Our target is a DUF3630 domain-containing protein from Vibrionaceae.

Here is its sequence: MLAENRLFTLPDESGLHADITVVPTGELKVTILEKNSSMQGDFNQLYFYSDGKRTELVCKDQLVPENIQWHVHLANDDARELAKLIEMAEEEYEILMRDL

And here is the starting binder, a nanobody, numbered sequentially along its chain: QVQLQESGGGLVQPGGSLRLSCAASGFTFSSYDMSWVRQAPGEGREWVSYISSNSRTIYYADSVKGRFTIARDNVKNTLYLLMDSLKSDDTAVYYCARAKSSDPFNLSFDDLDVWGQGTQVTVSS

Predicted complex (target, then binder):
Amino acid sequence: MLAENRLFTLPDESGLHADITVVPTGELKVTILEKNSSMQGDFNQLYFYSDGKRTELVCKDQLVPENIQWHVHLANDDARELAKLIEMAEEEYEILMRDL
Amino acid sequence: QVQLQESGGGLVQPGGSLRLSCAASGFTFSSYDMSWVRQAPGEGREWVSYISSNSRTIYYADSVKGRFTIARDNVKNTLYLLMDSLKSDDTAVYYCARAKSSDPFNLSFDDLDVWGQGTQVTVSS
């Protein structure tokens, strides 16, 4: 299982960049390059909220899911790709655990 | 046979709350994305909310964002819509619908292949 990395241009007017790593053991790492700001979350904390124009990626608190730890806006096509990468990582991990 | 049956509608005062339920049968509920769609008398259908099969990807219309919550229980084969802070503009028949394909990032009514009979929600002033 290999980590997947993507560099996305965020859809706001400033054009910031998010360097996103999908860690195959169940974690997402997000760095906003221009701010040197890093955040992370387990796959089970991550939710995508689409509004037809863009998608908000939200990381909810593990213990109090009503609380948001962080969020970032993505273009819809980038959110689709990221959601697929997370799904693929989850499926690959499940297959490996079954074979053990 | 594939069926969706909504319940939980009714008459409520502005500012009130309702919980809609949609019982699914005749198919593998956990494999399908699901939606709520509403239609007021004499108007076209309006997409209210969408939830992916694993609940990770969700859509809300701007008109309901922050007030409505979609949820699903894949063990009980049930879809929910929790409606808070109801307004008169929310008055409509609410339909539960199954998506035949999964693209929450590009919603189309043509992808909704199974519909329930609907449940009436009336918010009276």

All the structures and effects we discuss come from computation, with nothing measured in the laboratory.

## Step 1: Arg56 to Ala

We begin in the binder's CDR2 with Arg56 to Ala, and predicted affinity decreases sharply. The arginine forms a salt bridge with target Glu90, hydrogen-bonds to the backbone of target Phe43, and lies against target Phe48 while pairing with its backbone. A methyl group has neither that reach nor that charge, which may be why the variant cannot be placed reliably. We keep the starting design as the parent sequence.

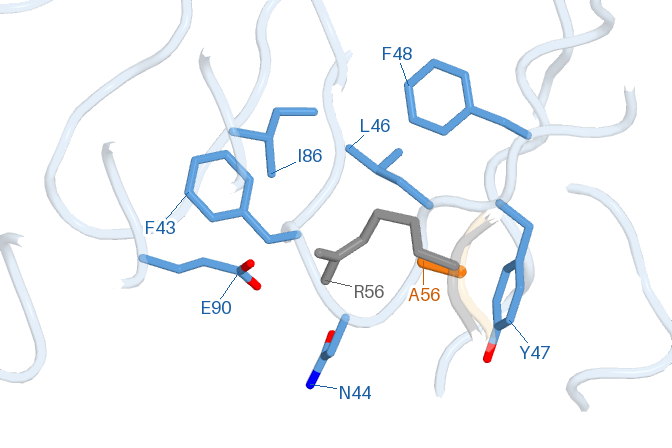
Arg56 to Ala, with the old side chain gray, the new one orange, and target residues including Phe43, Phe48 and Glu90 blue. The close-ups each come from a single predicted structure, whose polar contacts are dashed; the text counts only contacts that most of the models share.

## Step 2: Arg56 to Asn

With Arg56 to Asn, the design is expected to be a much weaker binder. Backbone pairing with target Phe48 survives, but the other interactions disappear. Apparently a short polar side chain is not enough, so arginine stays.

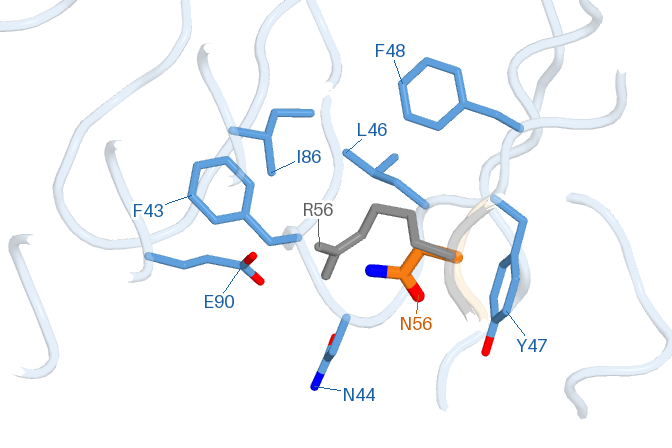
Arg56 to Asn, beside target Phe43, Phe48 and Glu90.

## Step 3: Arg56 to Lys, Asp103 to Pro

Now we combine Arg56 to Lys with Asp103 to Pro in CDR3. Predicted affinity decreases steeply, and no dependable binding mode emerges. Lysine keeps the charge but lacks arginine's flat, hydrogen-bonding guanidinium group, while proline cannot reproduce the aspartate's salt bridge to target Arg80. Either could be responsible, and we keep neither.

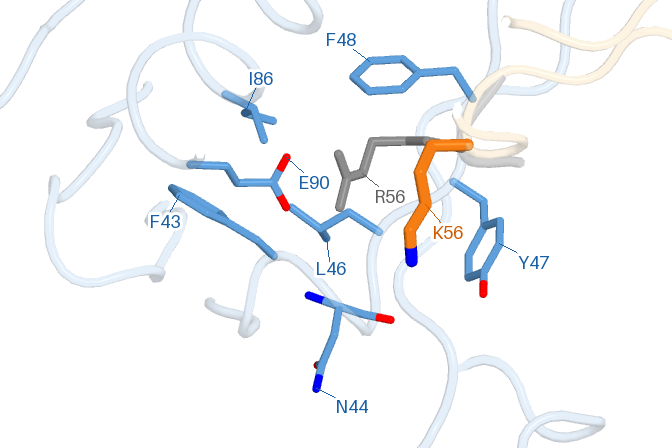
Arg56 to Lys, with target Phe43, Phe48 and Glu90.

## Step 4: Asp103 to Tyr

Asp103 to Tyr is expected to make a far weaker binder. A bulky neutral ring replaces the carboxylate that pairs with Arg80 on a target helix, and the binder's placement becomes uncertain. Lost charge and added size may both matter. The parent sequence stands.

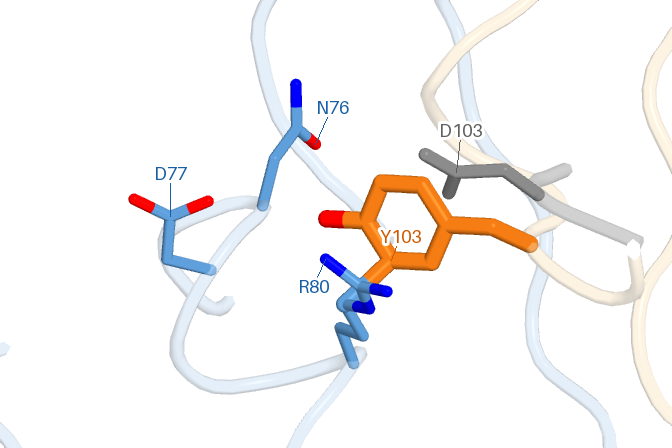
Asp103 to Tyr, near target Asn76, Asp77 and Arg80.

## Step 5: Asp103 to Glu

Asp103 to Glu leaves predicted affinity about the same. The longer acid bridges to target Lys84 instead of Arg80, and the interface shifts. Binder Arg56 leans on target Asn44 and Tyr47 rather than Phe48, while binder Phe105 loses target Thr55 and Ala83. One salt bridge seems to substitute for another, without gain, so we retain aspartate.

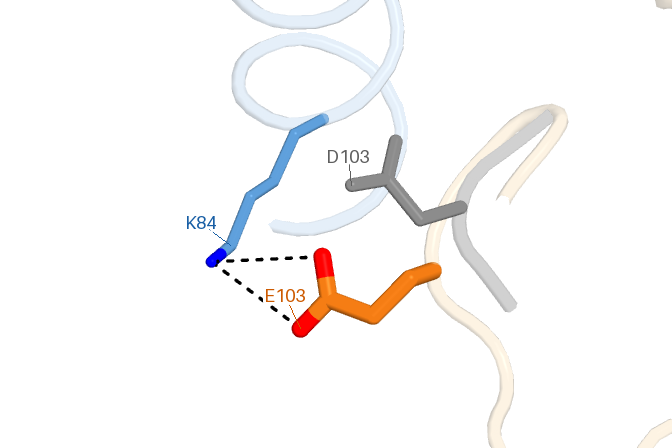
Asp103 to Glu beside target Lys84, with the old binder overlaid on the new pose.

## Step 6: Thr57 to Phe, Asn106 to Thr

Next come Thr57 to Phe in CDR2 and Asn106 to Thr in CDR3, and predicted affinity decreases. As before, position 57 rests on target Phe48 and position 106 only grazes target Arg80. Elsewhere, binder Phe105 loses target Thr55, and binder Asp62 approaches the similarly charged target Asp51. Those shifts may cost something, but we cannot assign them to either replacement. Both are dropped.

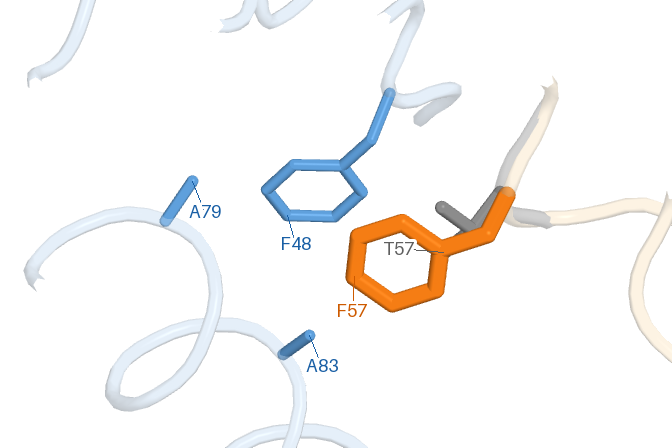
Thr57 to Phe, with target Phe48, Ala79 and Ala83.

## Step 7: Ser31 to Asp, Ser53 to Lys

With Ser31 to Asp in CDR1 and Ser53 to Lys in CDR2, the design is expected to be a stronger binder. Neither position touches the target consistently, before or after, so the contacts do not explain the gain. We carry both forward as the new parent sequence, without knowing which matters.

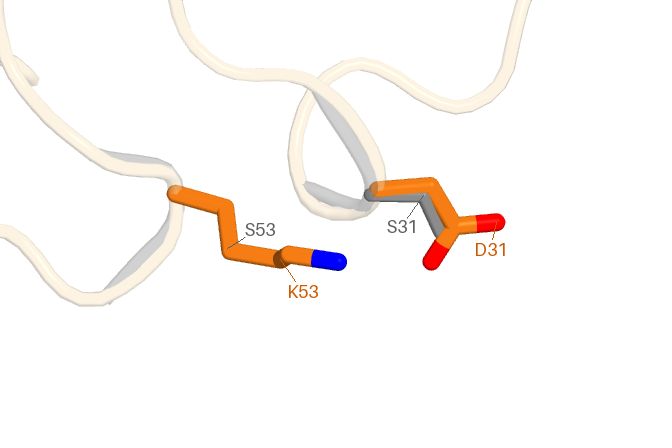
Ser31 to Asp and Ser53 to Lys, with no target residue near enough to show.

## Step 8: Tyr59 to Arg

Tyr59 to Arg, in CDR2, brings a large decrease in predicted affinity. The tyrosine lies against Asp51 in a target loop. You might expect arginine to form a salt bridge there, but it settles against target Ser50 instead. The ring's fit seems more useful than a positive charge, and tyrosine stays.

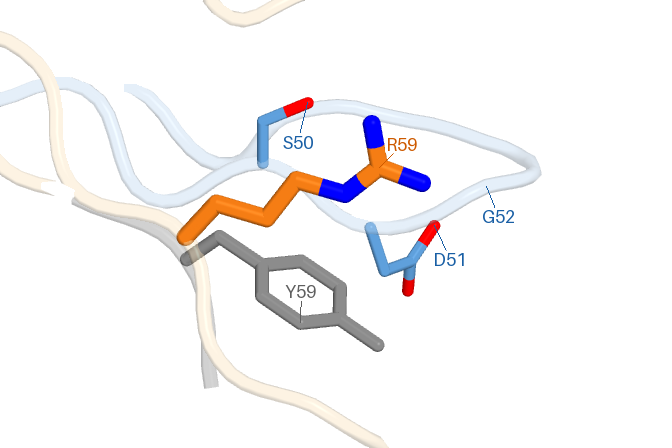
Tyr59 to Arg, alongside target Ser50, Asp51 and Gly52.

## Step 9: Asp103 to Arg

After Asp103 to Arg, we expect a much weaker binder. The acid that pairs with target Arg80 becomes a positive residue, and no convincing complex is found. Repulsion is a plausible reason, perhaps together with bulk. We discard the replacement.

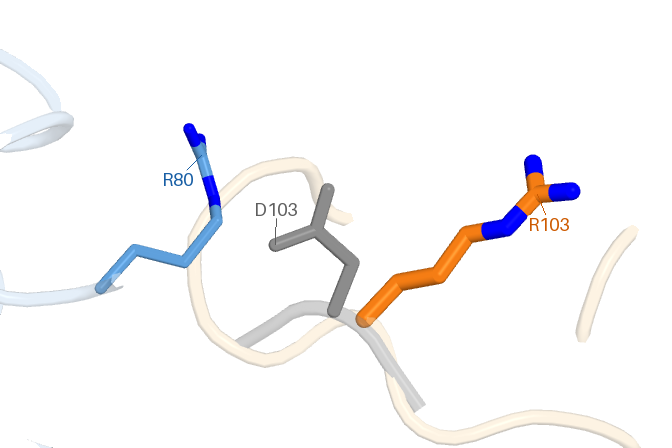
Asp103 to Arg, with target Arg80.

## Step 10: Ser55 to Thr, Asp103 to Ser

This step pairs Ser55 to Thr in CDR2 with Asp103 to Ser, and predicted affinity decreases. Binder position 55 still just brushes target Tyr47, while Ser103 hardly reaches target Arg80. Framework Tyr60 also loses target Tyr49. The missing salt bridge is a likely contributor, though the pair does not isolate it. Neither replacement is kept.

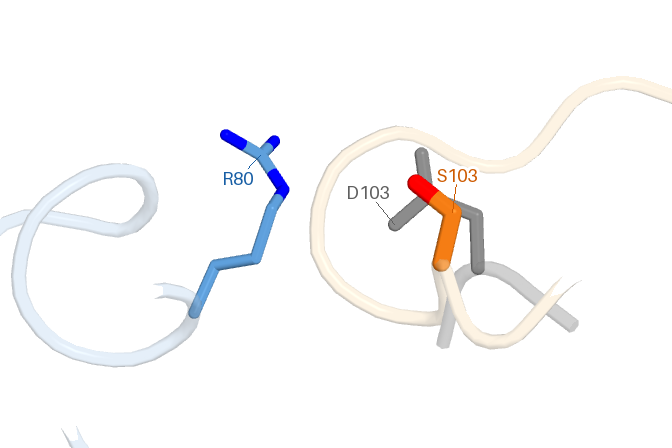
Asp103 to Ser, near target Arg80.

## Step 11: Phe105 to Pro

For Phe105 to Pro, in CDR3, predicted affinity decreases greatly. The phenyl ring nestles between Thr55 on a target strand and Ala79, Arg80 and Ala83 on a target helix. With proline, the binder has no well-defined placement. Proline probably cannot fill that space and may also bend the loop, so phenylalanine remains.

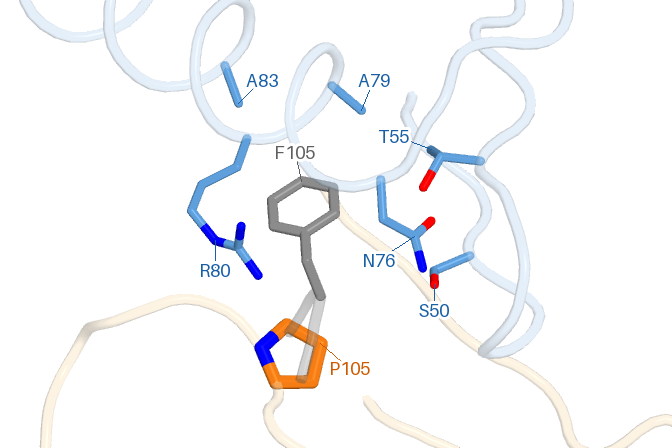
Phe105 to Pro, overlaid on the earlier pose, among target Thr55, Ala79, Arg80 and Ala83.

## Step 12: Ser55 to Gly, Asn106 to Ser

Together, Ser55 to Gly and Asn106 to Ser leave predicted affinity essentially unchanged. These positions still only skim target Tyr47 and Arg80, respectively, suggesting that small residues are tolerated at the rim. Binder Tyr60 loses target Tyr49 here too, without evident net cost. We stay with the parent sequence.

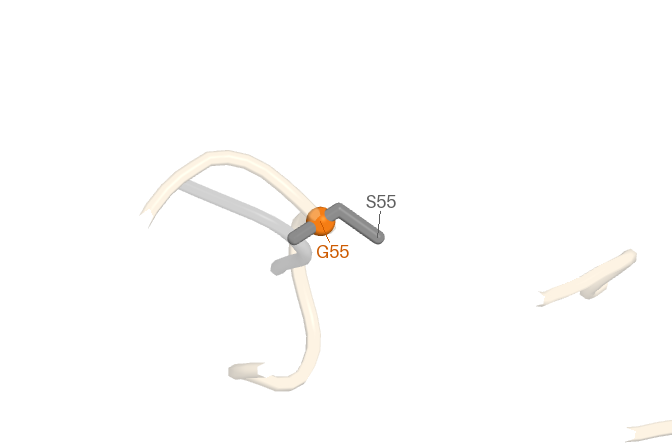
Ser55 to Gly, with no target residue close enough to draw.

## Step 13: Arg56 to Ile, Asp103 to Gln

The variant with Arg56 to Ile and Asp103 to Gln is expected to be a far weaker binder. Neutral side chains cannot form the salt bridges to target Glu90 and Arg80, and the complex is no longer modelled with confidence. That fits the earlier single replacements, although we cannot divide the loss between these two. Both are set aside.

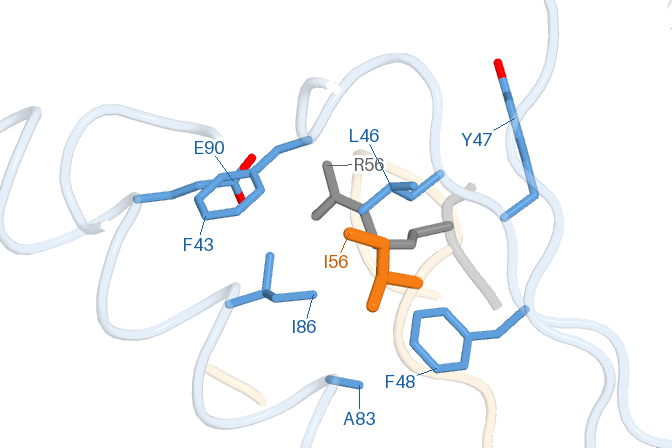
Arg56 to Ile, with target Phe43, Phe48, Ile86 and Glu90.

## Step 14: Thr57 to Ile

With Thr57 to Ile, predicted affinity increases. Both residues sit against target Phe48, but isoleucine keeps the branched shape while exchanging a hydroxyl for hydrocarbon, which probably suits the aromatic ring better. Binder Asp103 also fits more closely against target Arg80. Ile57 joins the parent sequence.

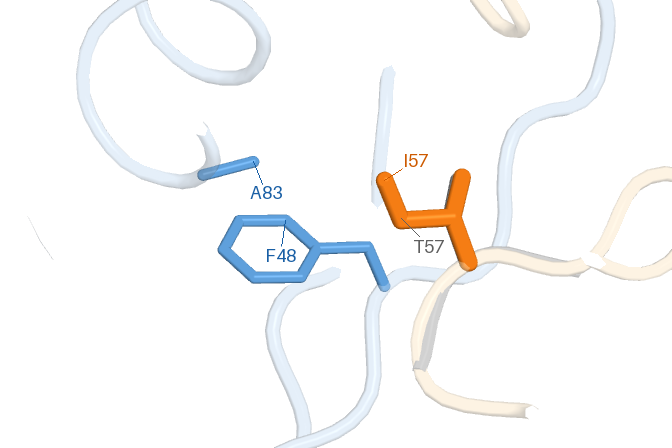
Thr57 to Ile, beside target Phe48 and Ala83.

## Step 15: Ser55 to Ile

Ser55 to Ile is expected to give a weaker binder. The larger side chain still makes only glancing contact with target Tyr47, and the closer fit of binder Asp103 against target Arg80 is lost. Perhaps this adds hydrophobic surface with nowhere to bury it. Serine stays.

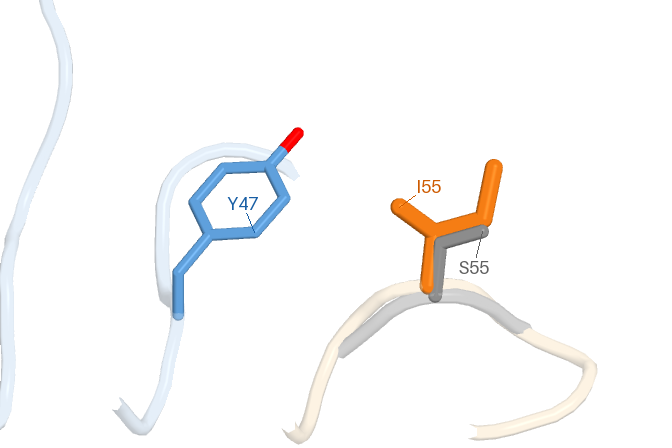
Ser55 to Ile, near target Tyr47.

## Step 16: Ser52 to Thr

When we change Ser52 to Thr in CDR2, predicted affinity increases. Neither residue has a lasting contact with the target, but binder Tyr60 gains a backbone hydrogen bond with target Ser50. Threonine may act indirectly, by steadying the binder's strand. Binder Asp103 again loses its closer fit against target Arg80, so that fit seems dispensable. We carry Thr52 forward.

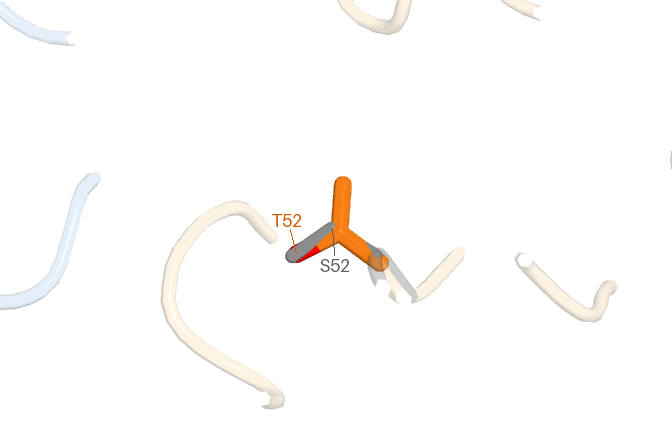
Ser52 to Thr, with no target residue within drawing range.

## Step 17: Ile57 to Phe, Pro104 to Phe

Combining Ile57 to Phe with Pro104 to Phe in CDR3 decreases predicted affinity sharply. Phe57 reaches target Ala83 as well as Phe48, and position 104, previously without a steady partner, meets target Ser50. Yet binder Phe105 loses target Thr55, as it does in step 6. Crowding or the loss of proline's stiffness could outweigh the new contacts. We adopt neither replacement.

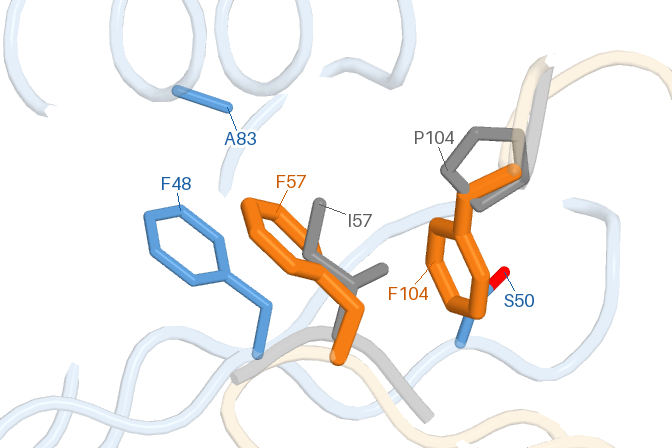
Ile57 to Phe and Pro104 to Phe, with target Phe48, Ser50 and Ala83.

## Step 18: Phe105 to Ile

With Phe105 to Ile, the design is expected to be a much weaker binder. On the target, isoleucine keeps Arg80 and picks up Asn76, but loses Thr55, Ala79 and Ala83. Hydrophobicity alone seems insufficient without the ring's size and shape, so we keep phenylalanine.

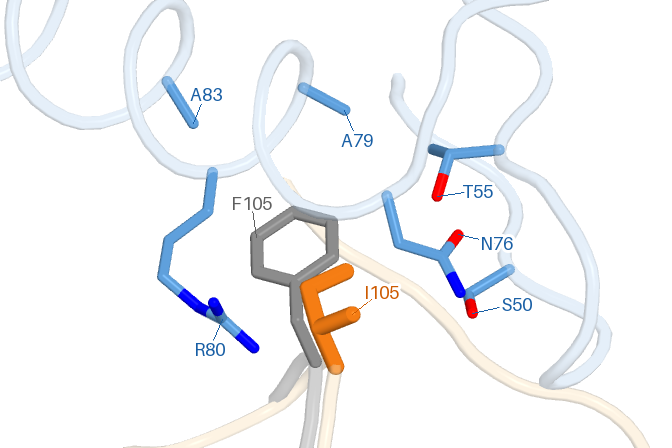
Phe105 to Ile, among target Thr55, Asn76, Ala79, Arg80 and Ala83.

## The resulting design

The best design is the parent sequence from step 16, carrying Ser31 to Asp, Ser52 to Thr, Ser53 to Lys and Thr57 to Ile. It is expected to be a far stronger binder than the starting nanobody, and its interface is predicted with confidence.

Here is its sequence: QVQLQESGGGLVQPGGSLRLSCAASGFTFSDYDMSWVRQAPGEGREWVSYITKNSRIIYYADSVKGRFTIARDNVKNTLYLLMDSLKSDDTAVYYCARAKSSDPFNLSFDDLDVWGQGTQVTVSS

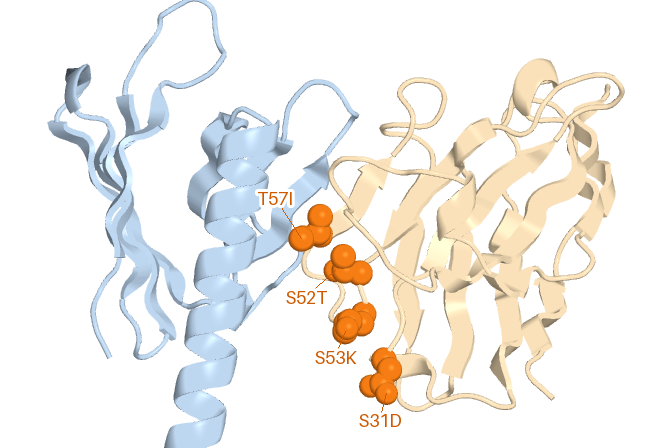
The whole final complex, with the target pale blue, the binder pale orange, and side chains that differ from the start as orange spheres.

## What this target wants

The predictions favor a binder that lays a strand alongside the target's own. Binder Arg56, Ile58 and Tyr60 supply backbone hydrogen bonds to the stretch from target Phe48 to Ser50, with Ile58 and Tyr60 covering target Tyr49. In the final model, framework Asp62 and Lys65 also form salt bridges with target Lys53 and Asp51, respectively, although Asp62 sits near that same acid. No step tests those framework residues.

Around this strand, the predictions favor arginine at binder position 56 for target Glu90 and the Phe43 backbone, isoleucine at 57 against target Phe48, and tyrosine at 59 against target Asp51. In CDR3, they favor an acid at 103 for target Arg80 or Lys84, and phenylalanine at 105 between the target's strand and helix. Positions outside direct contact count too: Thr52 helps, as does the binder's Asp31 and Lys53 pair.

They argue against shortening Arg56, removing or reversing the charge at 103, giving up the rings at 59 and 105, or putting a bulky hydrophobic residue at 55. Phenylalanine at 57 also looks unpromising, though we only see it alongside other replacements.